The target is a bacterial DUF2493 domain-containing protein, with this sequence: MRLLVCGGRDFTDTLAVFGALDRAHAKREITLVIHGACPTGADNLAEKWAKSREIPYLGHPAPWKLYDKAAGPMRNRAMLEEWKPEGVVAFPGGSGTADMVRRARDAGVTVWEPCK

The starting design is a 94-residue minibinder: SKEEEIRKELKKLLDKAYAEIEKLVKEGKLKVVEPKYKEYKKKLEKMHEKAMKELEELGLDSAYYRLDYIFLYEMRALHRFYQIKVYEYKKKQQ

In silico complex, binder last:
């Protein structure tokens, strides 16, 4: 399963992220972890998890300097279109996480929110 | 234009990297592909650094930001490609 992970840049609960990803991986083998390339929060923890489990990963950066506020939504759309995640795990976050969840659901991709 | 020249050089290097990594993995030469990927990564980093310096000196601010993003994106995409090809090959051997 190609899995997209999103969540707030301030979500630093390693046990929550690793536990959720381990449970998801046990149900359906994760073969690629996709995230928004934030150096902190859920993105950073998802990449650490993938490295520790020797699973391929991709951080897809947003073009902040080119498009400012539009860059995040553009990157979220591009992740769905280019990398075709089969599922999304969303940890607590702000408007960027909400945008990712909305887009995933609109595209018919299952979203799992383990901390709700 | 300078941006077009840089994009052409980048595409040429990426095409070579993708083709060689795919070939080496298909041949099962996993001990060779890792250092080869690292060689391409280093070449891309050097090309990125050179390109940013040239665009800054020429005052081409728009091209600077576009190419900075493109280099960062393409290096991550190549890394993902390398990881997936190795992963898939190893799965086939099980």
């Amino acid at each position: 399963m190609r899995l997209l992970v999103c969540g707030g840049r301030d979500f630093t609960d390693t046990l929550a992220v690793f536990g959720a990803l381990d449970r998801a991986h046990a149900k359906r083998e994760i073969t690629l972890v996709i995230h928004g390339a934030c150096p902190t929060g859920a993105d950073n923890l998802a990449e650490k998890w993938a490295k520790s489990r020797e699973i391929p990963y991709l951080g897809h950066p947003a073009p902040w300097k080119l498009y400012d506020k539009a860059a995040g939504p553009m990157r979220n759309r591009a992740m769905l279109e280019e990398w075709k995640p089969e599922g999304v795990v969303a940890f607590p976050g702000g408007s960027g996480t909400a945008d990712m969840v909305r887009r995933a659901r609109d595209a018919g991709v299952t979203v799992w929110e383990p901390c709700k | 234009s300078k941006e077009e020249e840089i994009r052409k050089e980048l595409k040429k290097l990426l095409d070579k990297a993708y083709a060689e990594i795919e070939k080496l993995v298909k041949e099962g030469k996993l001990k060779v592909v890792e250092p080869k990927y690292k060689e391409y990564k280093k070449k891309l980093e050097k090309m990125h650094e050179k390109a940013m310096k040239e665009l800054e000196e020429l005052g081409l601010d728009s091209a600077y930001y576009r190419l900075d993003y493109i280099f960062l994106y393409e290096m991550r995409a190549l890394h993902r490609f390398y990881q997936i090809k190795v992963y898939e090959y190893k799965k086939k051997q099980q």

The site centres on a target strand running from Y57 to H60, flanked by the loop prolines P56 and P61. Target K65 and L66 lie toward one end, E29, T31 and L32 toward the other, and E82 and W83 sit on a helix alongside. The binder lays its third helix across this surface, and every replacement below is in that helix. Structures and outcomes alike are computed rather than measured, so each change in binding reflects how a prediction rates that variant's interface.

Would you regret ordering K91→Y as a first round? Probably, since predicted binding gets far worse. In the starting design, binder K91 forms a salt bridge with target E29 near the end of the helix. With tyrosine there, the binder has no reliable modelled position on the target. Tyrosine lacks the positive charge, which suggests that the charge pairing helps hold this end in place.

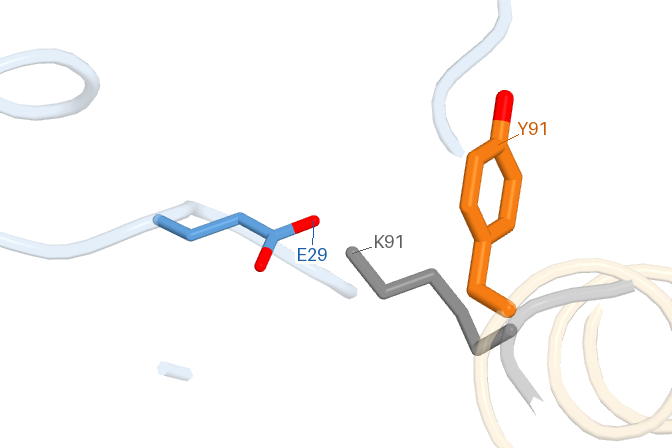
K91→Y is laid onto the earlier pose near target E29, with the old side chain in gray, the new one in orange and the target's residues in blue. Each close-up shows one of several predicted models, with close polar atoms joined by dashes; only those that persist from model to model count as bonds in the text.

If your budget covers only predicted improvements, does Y69→F with Y87→R qualify? It doesn't, as computed binding falls far below that of the start. Binder Y69 rests against target P61, A62 and P63 and hydrogen-bonds to the P61 backbone, while binder Y87 lies against target T31 and P56 and hydrogen-bonds to E29. The variant cannot be placed with confidence, and this round alone cannot divide the blame.

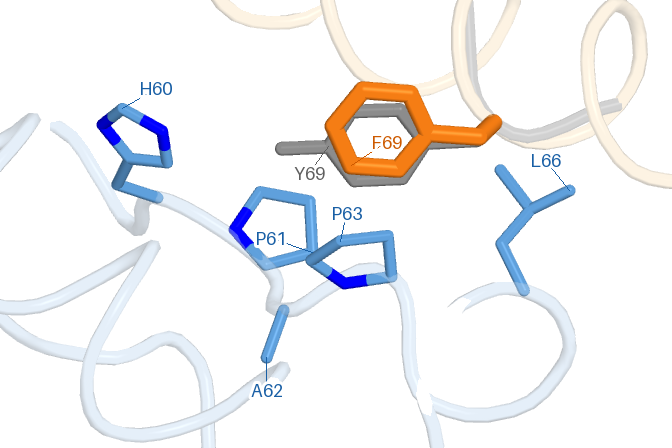
Y69→F is overlaid on the earlier pose beside target H60, P61, A62, P63 and L66.

Is Y65→L together with Y87→L an upgrade over the starting design? No, it is predicted to be a steep downgrade. Binder Y65 leans on target K65 and L66, at the opposite end of the site from binder Y87. Leucine keeps both positions hydrophobic but gives up the flat rings and the hydroxyl that reaches target E29. No dependable complex emerges, and either replacement could be responsible.

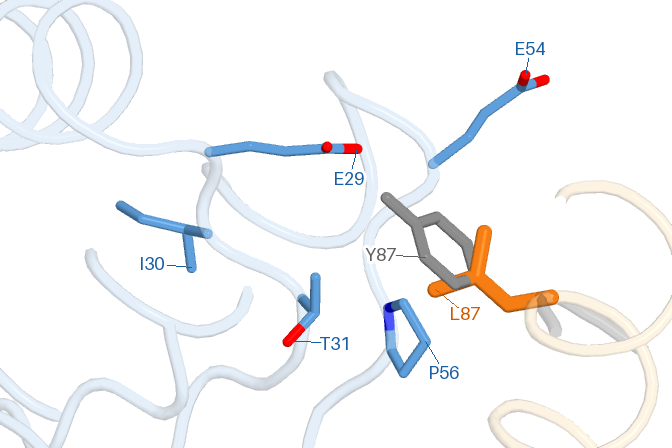
Y87→L is overlaid on the earlier pose among target E29, T31, E54 and P56.

How would you rate Y69→I? Most likely very harmful, with predicted binding far below the start and the binder's placement uncertain. Isoleucine is shorter and branched, so it probably cannot cover target P61 to P63 as the tyrosine ring does. Its side chain also has no way to hydrogen-bond to the P61 backbone.

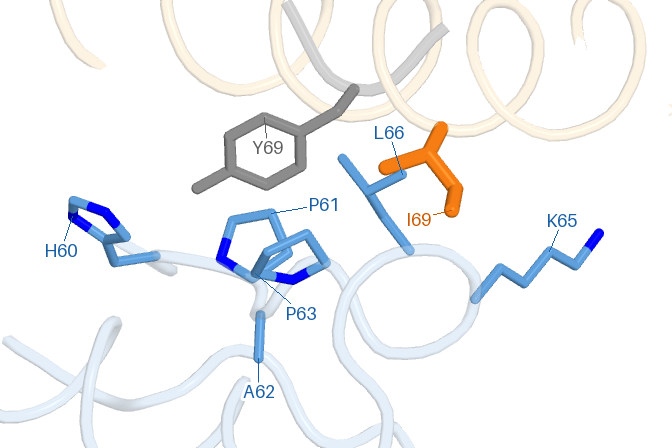
Y69→I is shown with target H60 to P63, K65 and L66.

Were the binder to carry Q83→I, how would it fare? It is expected to do far worse than the start. Binder Q83 sits against target P56 and Y57 and hydrogen-bonds to the Y57 backbone, whereas the variant finds no convincing fit. An exposed strand backbone offers polar groups that an amide can satisfy and a hydrocarbon cannot, which may explain the loss.

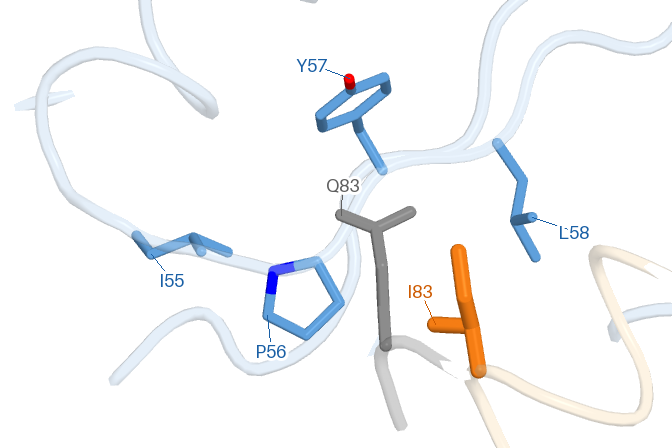
Q83→I appears beside target I55, P56, Y57 and L58.

Would you be sorry to have ordered Y69→F on its own? Probably, because modelled binding is far worse than the start, with no trustworthy pose. Phenylalanine keeps the ring and removes only the hydroxyl, so this points to the hydrogen bond with the target P61 backbone, which isoleucine also forfeits. This replacement alone would suffice to explain the second round.

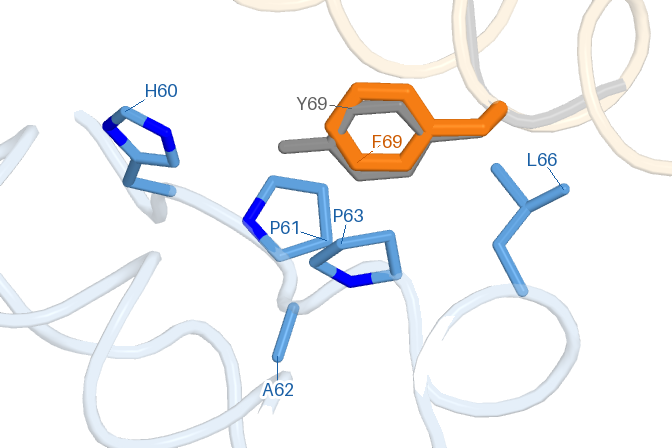
Y69→F alone is laid onto the earlier pose, next to target H60 to P63 and L66.

Does R76→K earn a place in a budget reserved for improvements? It doesn't, since predicted binding drops far below the start. Binder R76 contacts target G59 and P61 and hydrogen-bonds to the G59 backbone. Lysine keeps only the contact with P61, which binder L72 now also meets. Because the charge is unchanged, arginine's reach and broad hydrogen-bonding tip seem to be what matter.

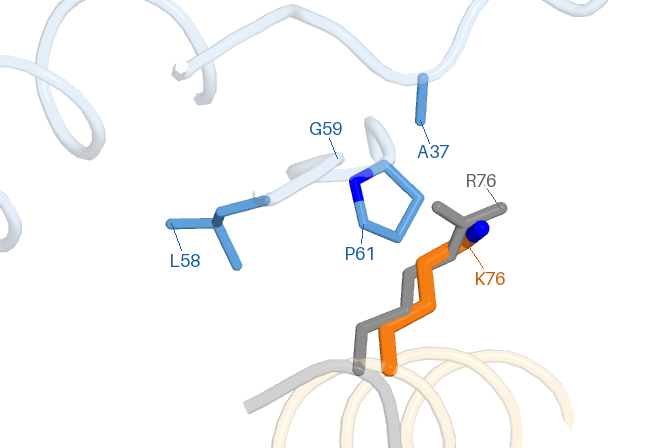
R76→K is shown with target A37, L58, G59 and P61.

Is Y73→H a step up from the start, which is still the best design so far? No, it is a large predicted step down. Binder Y73 nestles against target H60 and W83 and hydrogen-bonds to E82, while the histidine variant has no well-defined placement. Histidine is aromatic and polar too, but may be too short to touch those rings and reach the glutamate at once.

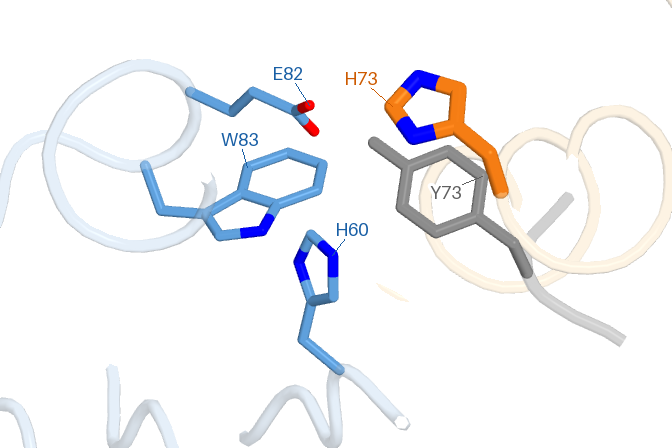
Y73→H is drawn beside target H60, E82 and W83.

What rating would you give A77→K? Beneficial, most likely, as predicted binding improves on the start. Binder A77 only grazes target L58 and W83, whereas lysine lays its chain against W83 and forms a salt bridge with E82. A turn away, binder Y73 gains hydrogen bonds to target H60 and W83 and contact with P61. A long side chain with a positive tip appears to suit this pairing of ring and acid. K77 is carried forward.

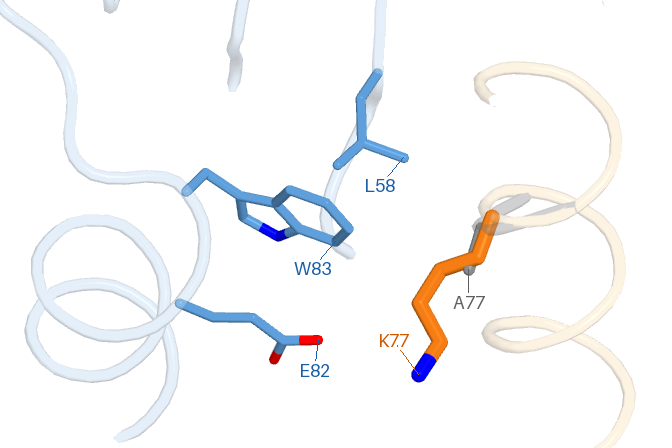
A77→K is shown with target L58, E82 and W83.

If that K77 design also carried Y87→R, how would it compare? It is expected to bind worse. Arginine trades the tyrosine's hydrogen bond with target E29 for a salt bridge, bonds to the E54 backbone and stays against P56, but it loses T31. The added polar contacts look attractive, yet the ring's fit over T31 and P56 may be worth more, so Y87 stays.

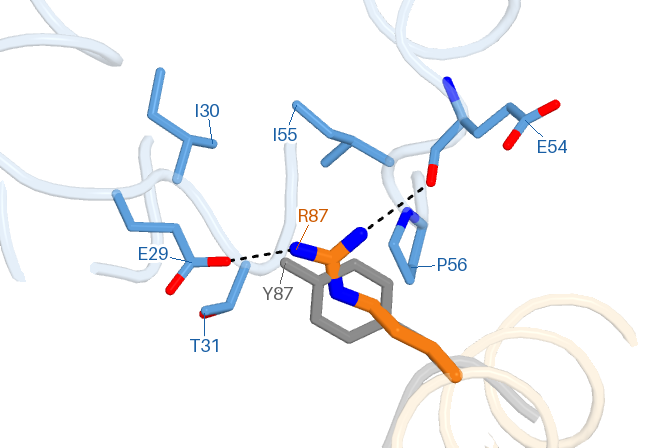
Y87→R appears among target E29, T31, E54 and P56.

Is Y73→T with Y87→F an order you would regret? Probably, for computed binding is far worse than in the best design so far, and the pose becomes uncertain. Threonine is presumably too small to replace binder Y73's hydrogen bonds to target H60, E82 and W83. Phenylalanine at binder position 87 lacks the hydroxyl that meets target E29. Neither replacement is tried alone, so their shares are unknown.

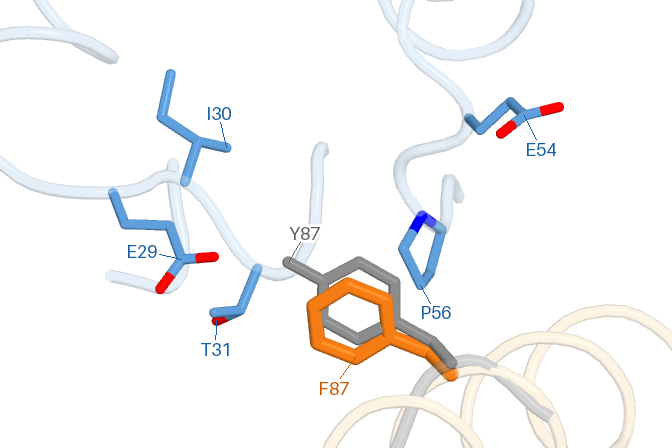
Y87→F is drawn with target E29, I30, T31, E54 and P56.

With money only for predicted gains, would you fund D61→K plus L72→D? This pair qualifies, as modelled binding goes up. Binder position 61 makes no lasting target contact before or after. Binder L72 has none either, D72 merely brushes target P61, and binder R76 stops resting against target G59. These contacts do not explain the gain, and neither replacement can claim it alone. Both join K77 in the best design so far.

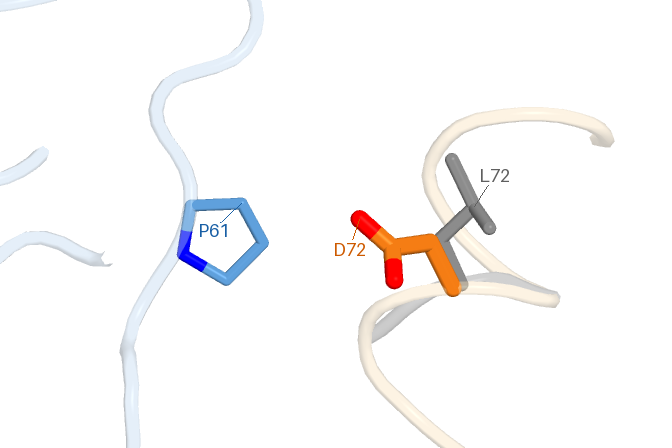
L72→D is shown near target P61.

Does S62→R upgrade that design? No, it is predicted to be a sideways move. Binder S62 just skims target L66, while arginine settles against it and hydrogen-bonds to its backbone. At the rim of the site, the cost of pinning down a flexible side chain may cancel the benefit of the new contacts. The serine stays.

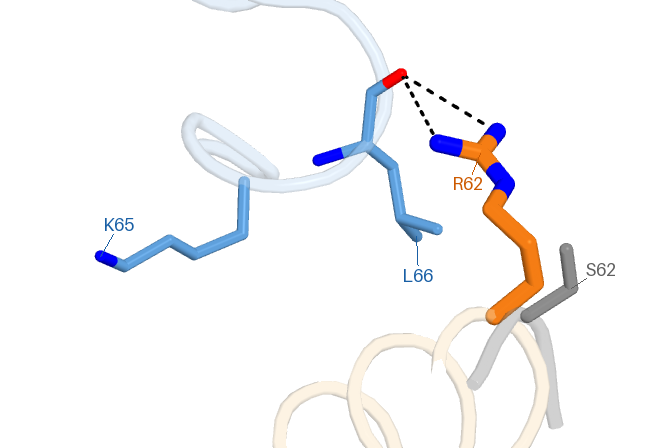
S62→R appears beside target K65 and L66.

How would you judge Y65→W? Neutral, most likely, with computed binding about level with the best design so far. Tryptophan lies against target K65 and L66 just as tyrosine does. Either ring seems able to cover the hydrocarbon parts of those side chains, and the larger one finds no new partner, so Y65 is kept.

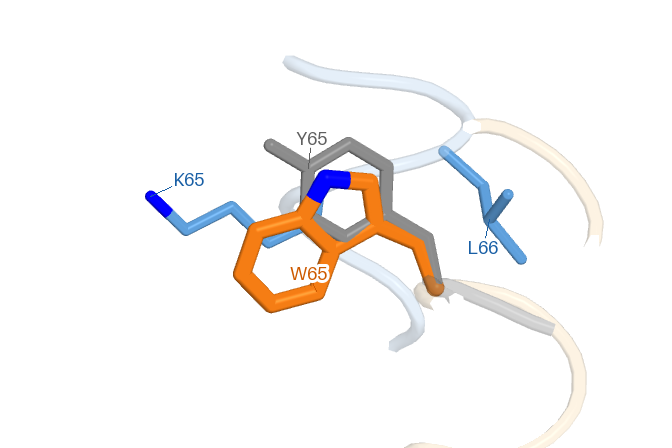
Y65→W is drawn with target K65 and L66.

Were the binder to take both R76→A and R80→K, where would it stand? Its predicted binding is worse than that of the best design so far. Alanine gives up binder R76's contact with target P61 and only grazes L58 and G59. Binder K80 keeps the arginine's contacts with target L58 and W83 and adds L32, while binder Y73 loses its hydrogen bonds to target H60 and W83. The earlier R76→K result casts suspicion on position 76, but this round does not isolate it.

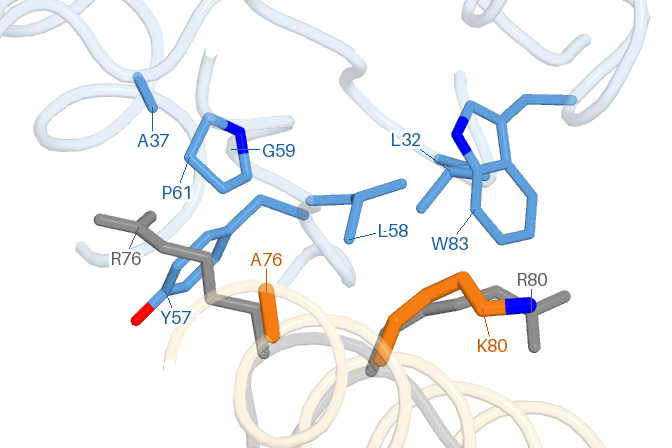
R76→A and R80→K are shown with target L32, L58, G59, P61 and W83.

Would ordering R80→A be cause for regret? No, it improves predicted binding. Binder R80 lies against target L58 and W83, and alanine keeps only L58. Meanwhile binder I84 recovers a contact with target L32 that it has in the starting design. A small, uncharged side chain may let the helix settle more comfortably on this hydrophobic patch. A80 is carried forward.

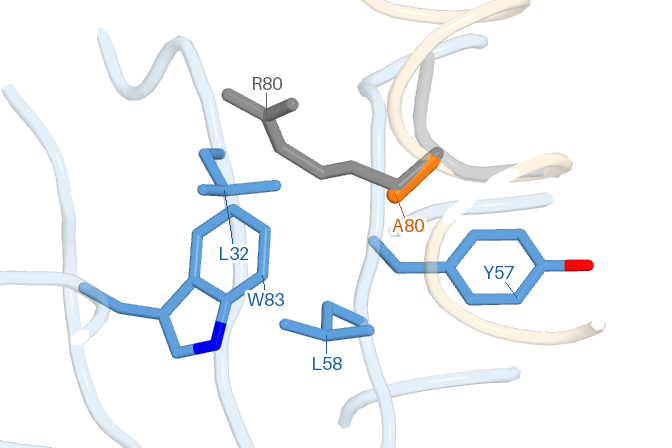
R80→A appears with target L32, Y57, L58 and W83.

On a budget for improvements only, does A80→W make the cut? It doesn't, because computed binding goes down. Tryptophan reaches target W83 as well as L58, but binder I84 loses target L32. As with arginine, bulk at position 80 seems to buy a local contact at the expense of the fit one turn along, so the alanine stays.

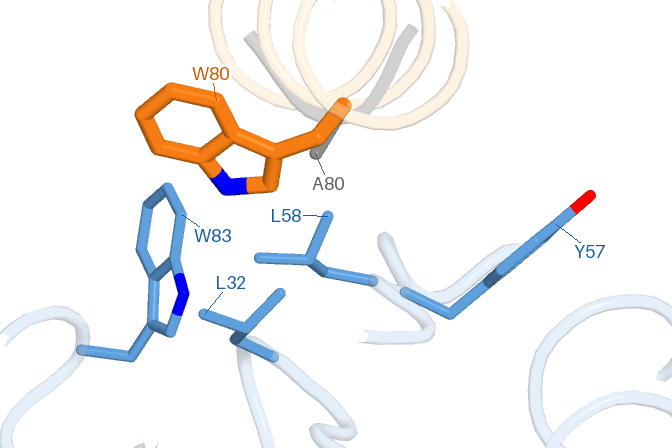
A80→W is shown with target L32, Y57, L58 and W83.

The best design overall carries D61→K, L72→D, A77→K and R80→A. It ranks far above the start in predicted binding, and its interface is modelled with confidence. Its sequence is: SKEEEIRKELKKLLDKAYAEIEKLVKEGKLKVVEPKYKEYKKKLEKMHEKAMKELEELGLKSAYYRLDYIFDYEMRKLHAFYQIKVYEYKKKQQ

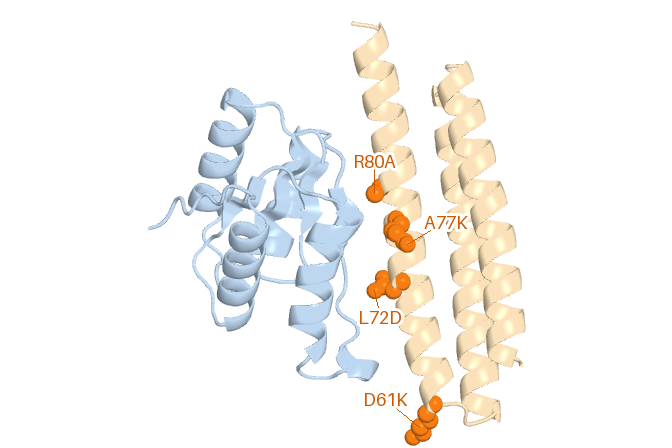
The whole final complex has the target in pale blue and the binder in pale orange, with the side chains that differ from the start as orange spheres.

What, then, does this target want from a binder? The predictions favor a helix whose side chains both cover the surface and hydrogen-bond to it. Binder Y69 and Q83 reach the backbone of target P61 and Y57 respectively, and binder Y73 ties together target H60, E82 and W83. Arginine is preferred at binder position 76, although it retains only its contact with target P61 in the final model. Lysine suits position 77, where it ends up against target W83 without its earlier salt bridge.

Further along, the predictions favor a small residue at binder position 80 over target L58, with hydrophobic I84 meeting target L32 and P56. Binder Y87 and positively charged K91 hold the end near target E29, while either tyrosine or tryptophan serves at binder position 65. Binder K61 and D72 are favored as a pair, for reasons the contacts leave open. The predictions argue against stripping the polar groups that meet the target's backbone, shortening Y73 or R76, removing the charge at 91 or crowding position 80, even when a replacement looks conservative or adds contacts of its own.